# A nanobody against FlaF, substitution by substitution

The target is flagellar protein FlaF from Roseospira.

Target sequence: MTPDDASRPTPPSTAEDDATALARVAVVLSSARESGDPVALDSALDLNLYLWVGIRTLVRRPDNALPPEVKDNLLHLSAYVARKCVHERATLDDADIGTLINANLQIAEGLLEGQLGAASAPV

Starting nanobody, numbered sequentially along the chain: QVQLQESGGGTVQPGGSLKLSCSAAPEPGSEVLFMGWFRQAPGQEREFVAGIEFDGDITYYADSVKGRFTISRDNAMNAVYLQMNSVKAEDTAVYYCAALALGPSGSLASLSLYWGQGTQVTVSS

Every structure and outcome here reflects a computed view of the interface, not a laboratory measurement.

## 1. Leu111→Ala

The prediction for Leu111→Ala is that binding deteriorates. This CDR3 leucine only grazes the target's Tyr50, Leu51 and Gly54, yet the alanine candidate cannot be placed with confidence. Such light contacts do little to explain the loss. The starting design remains the parent.

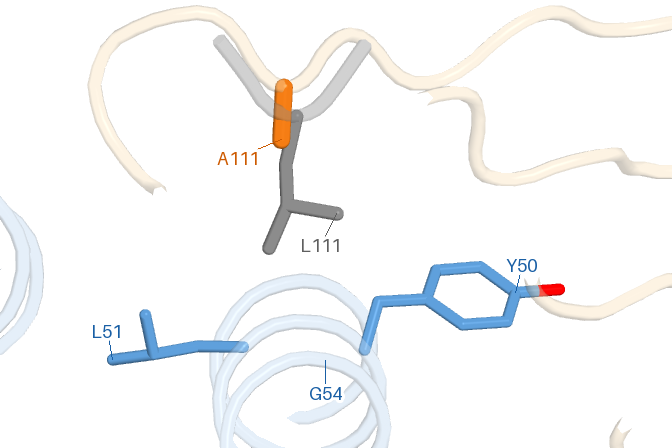
Leu111→Ala beside target Tyr50, Leu51 and Gly54, with the old side chain gray, the new one orange and target residues blue. Dashes in these pictures mark polar contacts in a single prediction; only those that persist from model to model count as bonds in the text.

## 2. Leu100→Thr

Leu100→Thr probably leaves the binder holding the target less tightly in the model. The CDR3 leucine rests against target Tyr50 and Val53. Threonine is shorter and more polar, and may cover this hydrophobic patch poorly, although no reliable pose emerges to show it. Leucine stays.

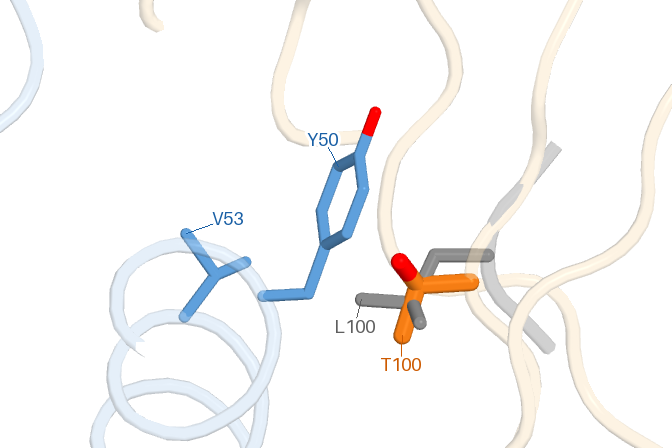
Leu100→Thr with target Tyr50 and Val53.

## 3. Tyr60→Arg

With Tyr60→Arg present, the binder's hold is expected to tighten. The CDR2 tyrosine hydrogen-bonds to target Arg56 and lies against Ala82 and Val86. Arginine keeps the Val86 contact and forms a salt bridge with target Asp46, which plausibly outweighs the like charge of target Arg89 nearby.

The pose also shifts. The binder's framework residues Phe38 and Phe48 lose their contacts, and its Glu45 moves away from the similarly charged target Asp42. Binder Leu33, Ile58 and Leu102 gain contacts with target Val53, Leu49 and Thr57, respectively, so the benefit may be distributed. This candidate becomes the parent.

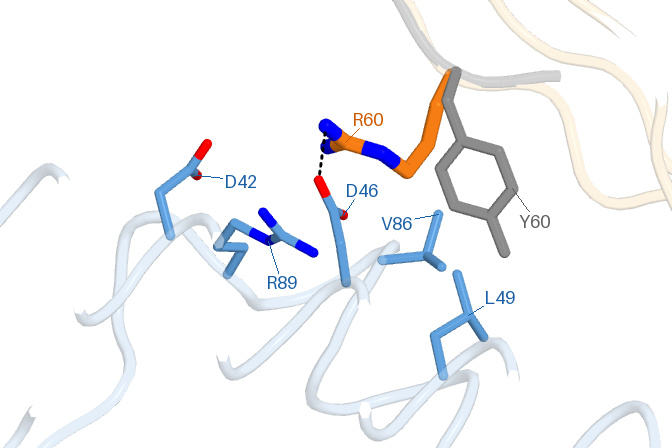
Tyr60→Arg, with the old binder laid onto the new pose, near target Asp46, Val86 and Arg89.

## 4. Leu108→Val

Leu108→Val seems to enhance predicted affinity. Both CDR3 residues make a backbone hydrogen bond to target Asp18 and nestle against Asp18, Leu51, Gly54 and Ile55. Valine gives up leucine's reach to Ala21 and Leu58, so the gain does not come from touching more residues. A compact hydrophobic group may simply sit more comfortably between these helical segments. Valine is carried forward.

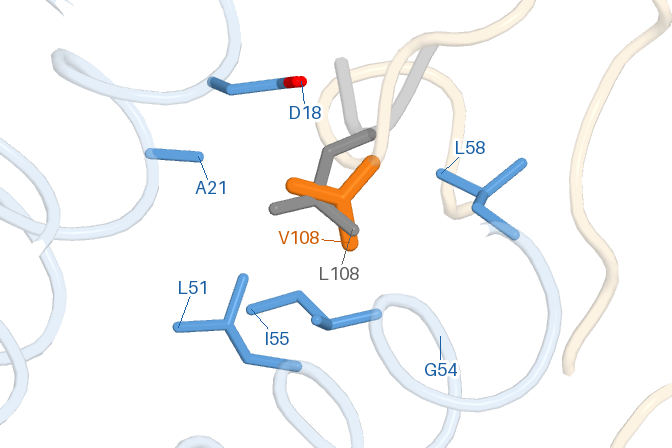
Leu108→Val among target Asp18, Ala21, Leu51, Gly54, Ile55 and Leu58.

## 5. Ser107→Met

The computed effect of Ser107→Met is to weaken binding. In CDR3, serine hydrogen-bonds to target Asp18. Methionine trades that bond for contacts with target Ser13, Thr14 and Asp18, while neighboring binder Ala109 gains a backbone bond to Asp18. A small hydroxyl donor apparently suits this acidic spot better than a long nonpolar chain. Serine stays.

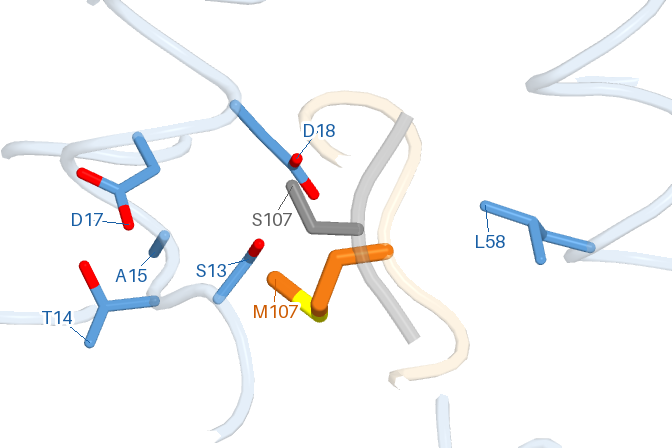
Ser107→Met near target Ser13, Thr14 and Asp18.

## 6. Ile58→Arg

Following Ile58→Arg, the modelled complex shows greatly impaired binding. The CDR2 isoleucine touches target Leu49 and Val86. Arginine ends up close to target Arg56, in a different pose. Lost hydrophobic contact and charge repulsion are both likely contributors, and the parent is unchanged.

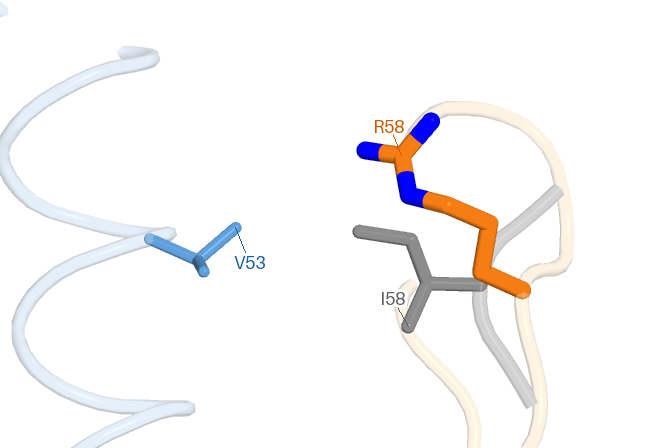
Ile58→Arg, with the old binder laid onto the new pose, near target Val53.

## 7. Leu33→Phe/Leu111→Ser

For Leu33→Phe/Leu111→Ser, the forecast is that binding improves. In CDR1, phenylalanine retains leucine's contacts with target Val53 and Thr57 and adds Gly54, whose lack of a side chain leaves room for a ring. In CDR3, Ser111 makes no persistent contact, so leucine's light touch there proves dispensable in this combination.

CDR2 also gains interactions: Glu53 forms a salt bridge and Asp55 a backbone bond with target Arg60, while Asp57 pairs with target Arg56. Neither substitution can be credited alone, and both enter the parent.

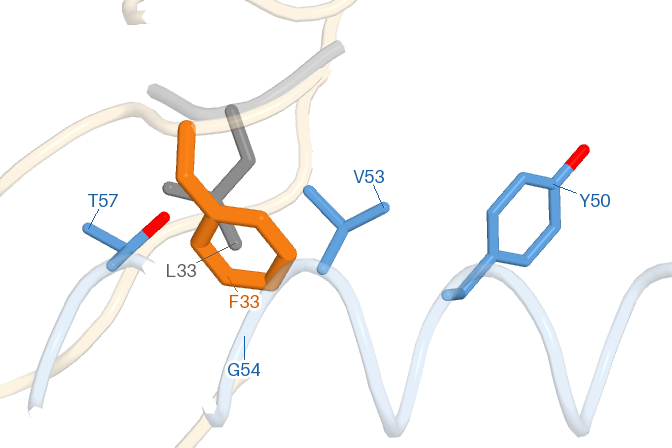
Leu33→Phe against target Tyr50, Val53, Gly54 and Thr57.

## 8. Val108→Leu

Val108→Leu probably leaves the binder attached far less tightly, according to the model. Restoring leucine to this CDR3 site keeps valine's contacts and adds target Leu58, but binder Ser107 loses its hydrogen bond to target Asp18. The extra bulk may disturb the loop's seating. The result agrees with candidate 4, and valine stays.

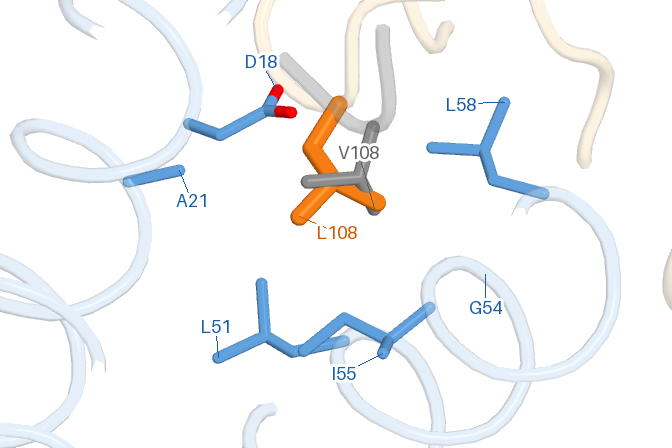
Val108→Leu among target Asp18, Leu51, Gly54, Ile55 and Leu58.

## 9. Glu31→Thr/Phe34→Val/Gly103→Trp

With Glu31→Thr/Phe34→Val/Gly103→Trp in place, the predicted hold loosens sharply. In the parent's CDR1, Glu31 forms a salt bridge with target Arg61, and Phe34 covers target Tyr50 and Val53. Gly103 in CDR3 just brushes Arg61. The candidate removes a charge, shrinks a hydrophobic side chain and puts bulk in place of a flexible glycine. Its pose is too uncertain to show which matters, and none of the three is kept.

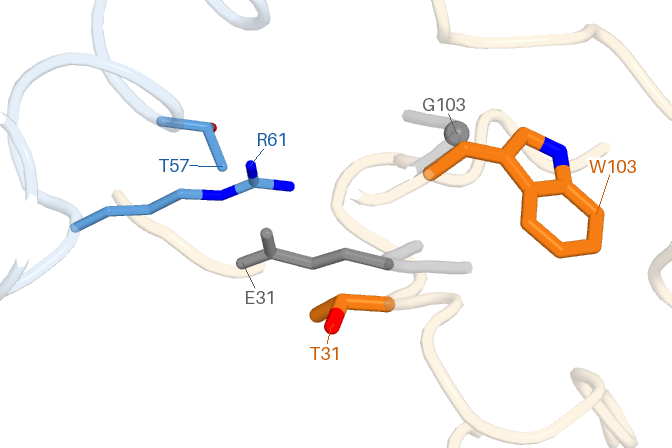
Gly103→Trp and Glu31→Thr, with the variant laid onto the parent's pose, near target Thr57 and Arg61.

## 10. Phe54→Trp/Ala101→Ser/Leu113→Ala

Phe54→Trp/Ala101→Ser/Leu113→Ala appears to raise computed affinity. Position 54 in CDR2 and positions 101 and 113 in CDR3 make no lasting target contact before or after. Elsewhere, binder Gly103 and Ser105 gain backbone hydrogen bonds to target Arg61, while binder Asp55 loses its backbone bond to target Arg60. An indirect effect on loop shape is plausible, though no single substitution is isolated. All three join the parent.

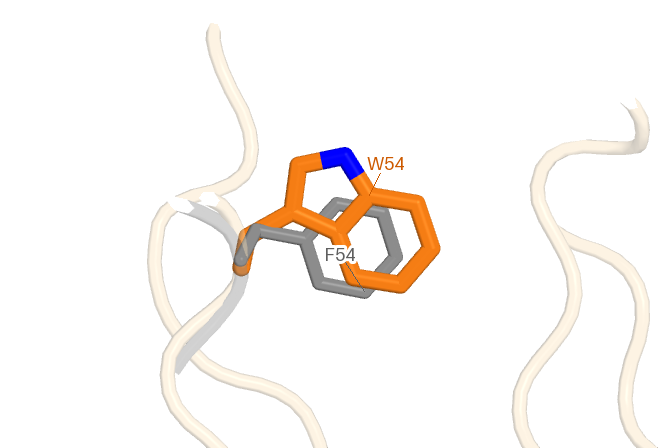
Phe54→Trp, with no target residue close enough to be drawn.

## 11. Leu102→Val

What Leu102→Val does to modelled binding is weaken it greatly. The CDR3 leucine spans target Thr57 and Leu58, whereas valine reaches only Leu58. Binder Glu31 picks up contact with Thr57, but binder Ser105 loses its bond to target Arg61, and binder Asp57 and Ile58 disengage from target Arg56. Leucine's length may help brace the wider interface, and it is retained.

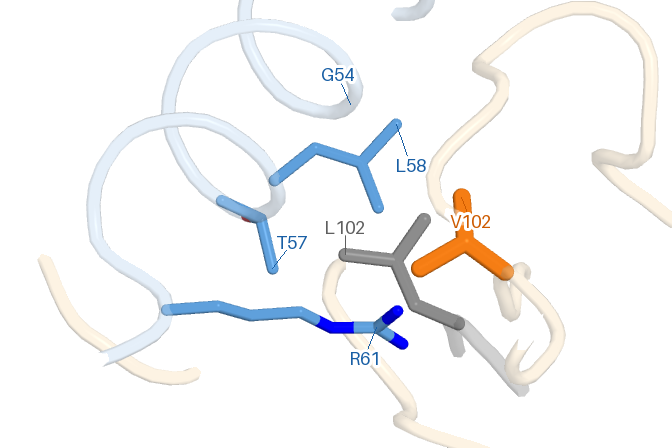
Leu102→Val near target Gly54, Thr57, Leu58 and Arg61.

## 12. Phe33→Tyr/Ser105→Ala

Following Phe33→Tyr/Ser105→Ala, predicted binding is essentially unchanged. The CDR1 tyrosine preserves the ring's contacts with target Val53, Gly54 and Thr57 and adds a hydrogen bond to the backbone of Tyr50. In CDR3, position 105 loses its backbone bond to target Arg61. The effects may cancel, or both may be small. The parent stands.

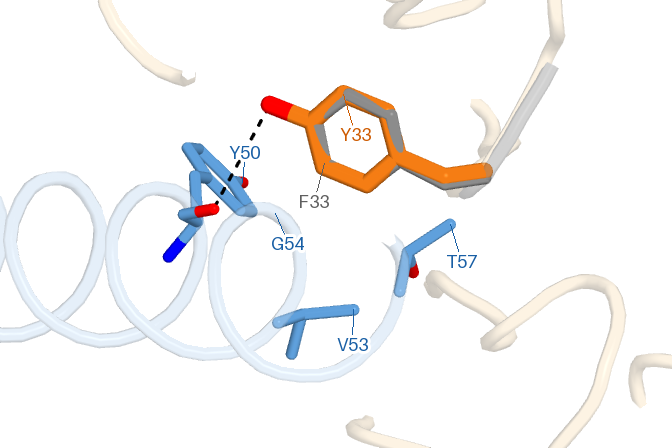
Phe33→Tyr with target Tyr50, Val53, Gly54 and Thr57.

## 13. Asp57→Phe/Leu102→Val

The expectation for Asp57→Phe/Leu102→Val is that binding deteriorates severely. In CDR2, phenylalanine forfeits aspartate's salt bridge with target Arg56 and finds no stable contact, although binder Asp55 takes over the pairing. Val102 in CDR3 again misses target Thr57, and binder Glu53 loses its bridge to target Arg60. Because Leu102→Val is very damaging alone, the cost of Asp57→Phe is unclear. Neither is adopted.

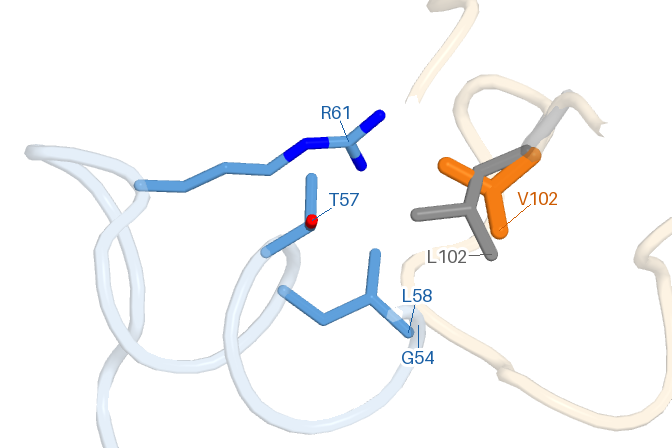
Leu102→Val near target Gly54, Thr57, Leu58 and Arg61.

## 14. Val108→Glu

Val108→Glu probably leaves the binder less tightly bound in the prediction. The CDR3 backbone bond to target Asp18 survives, as do contacts with Leu51, Gly54 and Ile55, but the close fit against Asp18 is lost. A carboxylate seems ill suited to a largely nonpolar site bordered by an acid. Valine remains.

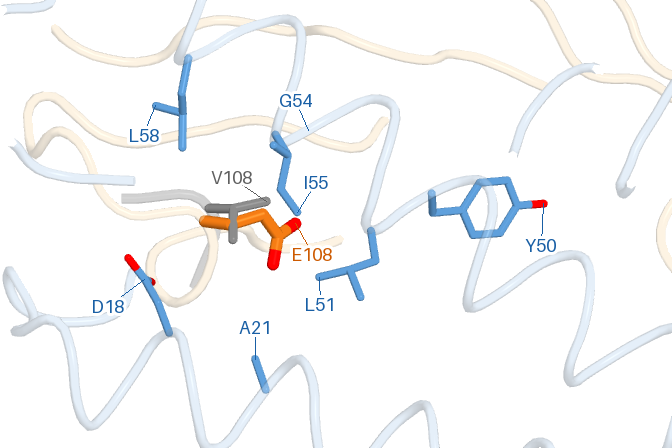
Val108→Glu among target Asp18, Leu51, Gly54 and Ile55.

## 15. Phe34→Ser

When Phe34→Ser is present, the hold is expected to loosen greatly. The CDR1 ring lies against target Tyr50 and Val53, while serine scarcely reaches Tyr50. Binder Glu53 and Asp57 also lose their salt bridges to the target's arginines, and a few new contacts elsewhere do not compensate. The ring may anchor the binder so that those charges line up. Phenylalanine stays.

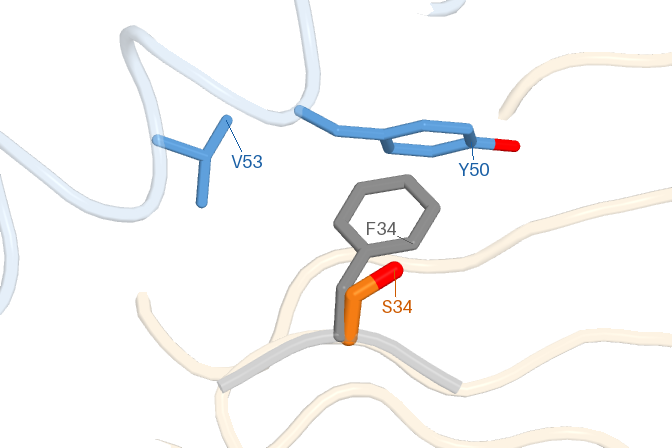
Phe34→Ser with target Tyr50 and Val53.

## The resulting design

Candidate 10 is the best overall, with a confidently modelled interface and far better predicted binding than the starting design. It carries Leu33→Phe/Phe54→Trp/Tyr60→Arg/Ala101→Ser/Leu108→Val/Leu111→Ser/Leu113→Ala.

Final sequence: QVQLQESGGGTVQPGGSLKLSCSAAPEPGSEVFFMGWFRQAPGQEREFVAGIEWDGDITRYADSVKGRFTISRDNAMNAVYLQMNSVKAEDTAVYYCAALSLGPSGSVASSSAYWGQGTQVTVSS

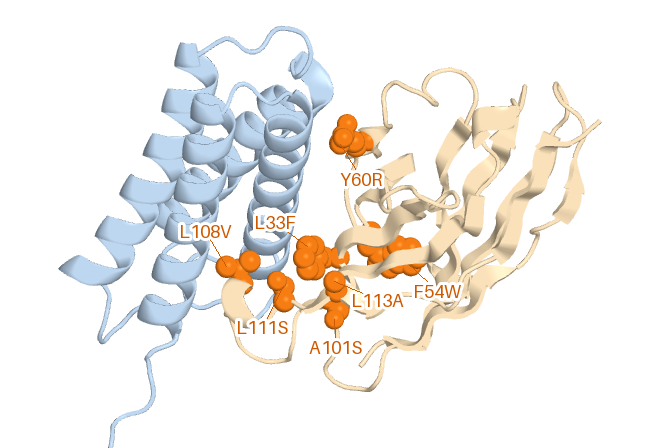
The final complex, with the target pale blue, the binder pale orange and side chains that differ from the start shown as orange spheres.

## What FlaF asks of a binder

The predictions favor hydrophobic coverage of the target helix running from Tyr50 to Leu58. The binder supplies this with aromatic rings at 33 and 34, leucines at 100 and 102, and a compact valine at 108. Size preferences are local: position 102 fares better with leucine than valine, and position 108 the reverse.

Around this core, the models favor complementary polar groups. Binder Glu31, Glu53 and Asp57 meet target Arg56, Arg60 and Arg61, though none of these acids is tested alone. Binder Arg60 pairs with target Asp46. Binder Ser107 and the CDR3 backbone engage target Asp18, and the same loop's backbone bonds to target Arg61.

The predictions argue against small polar residues at binder positions 34 and 100, positive charge in place of Ile58, a long nonpolar chain at 107, and extra bulk or negative charge at 108.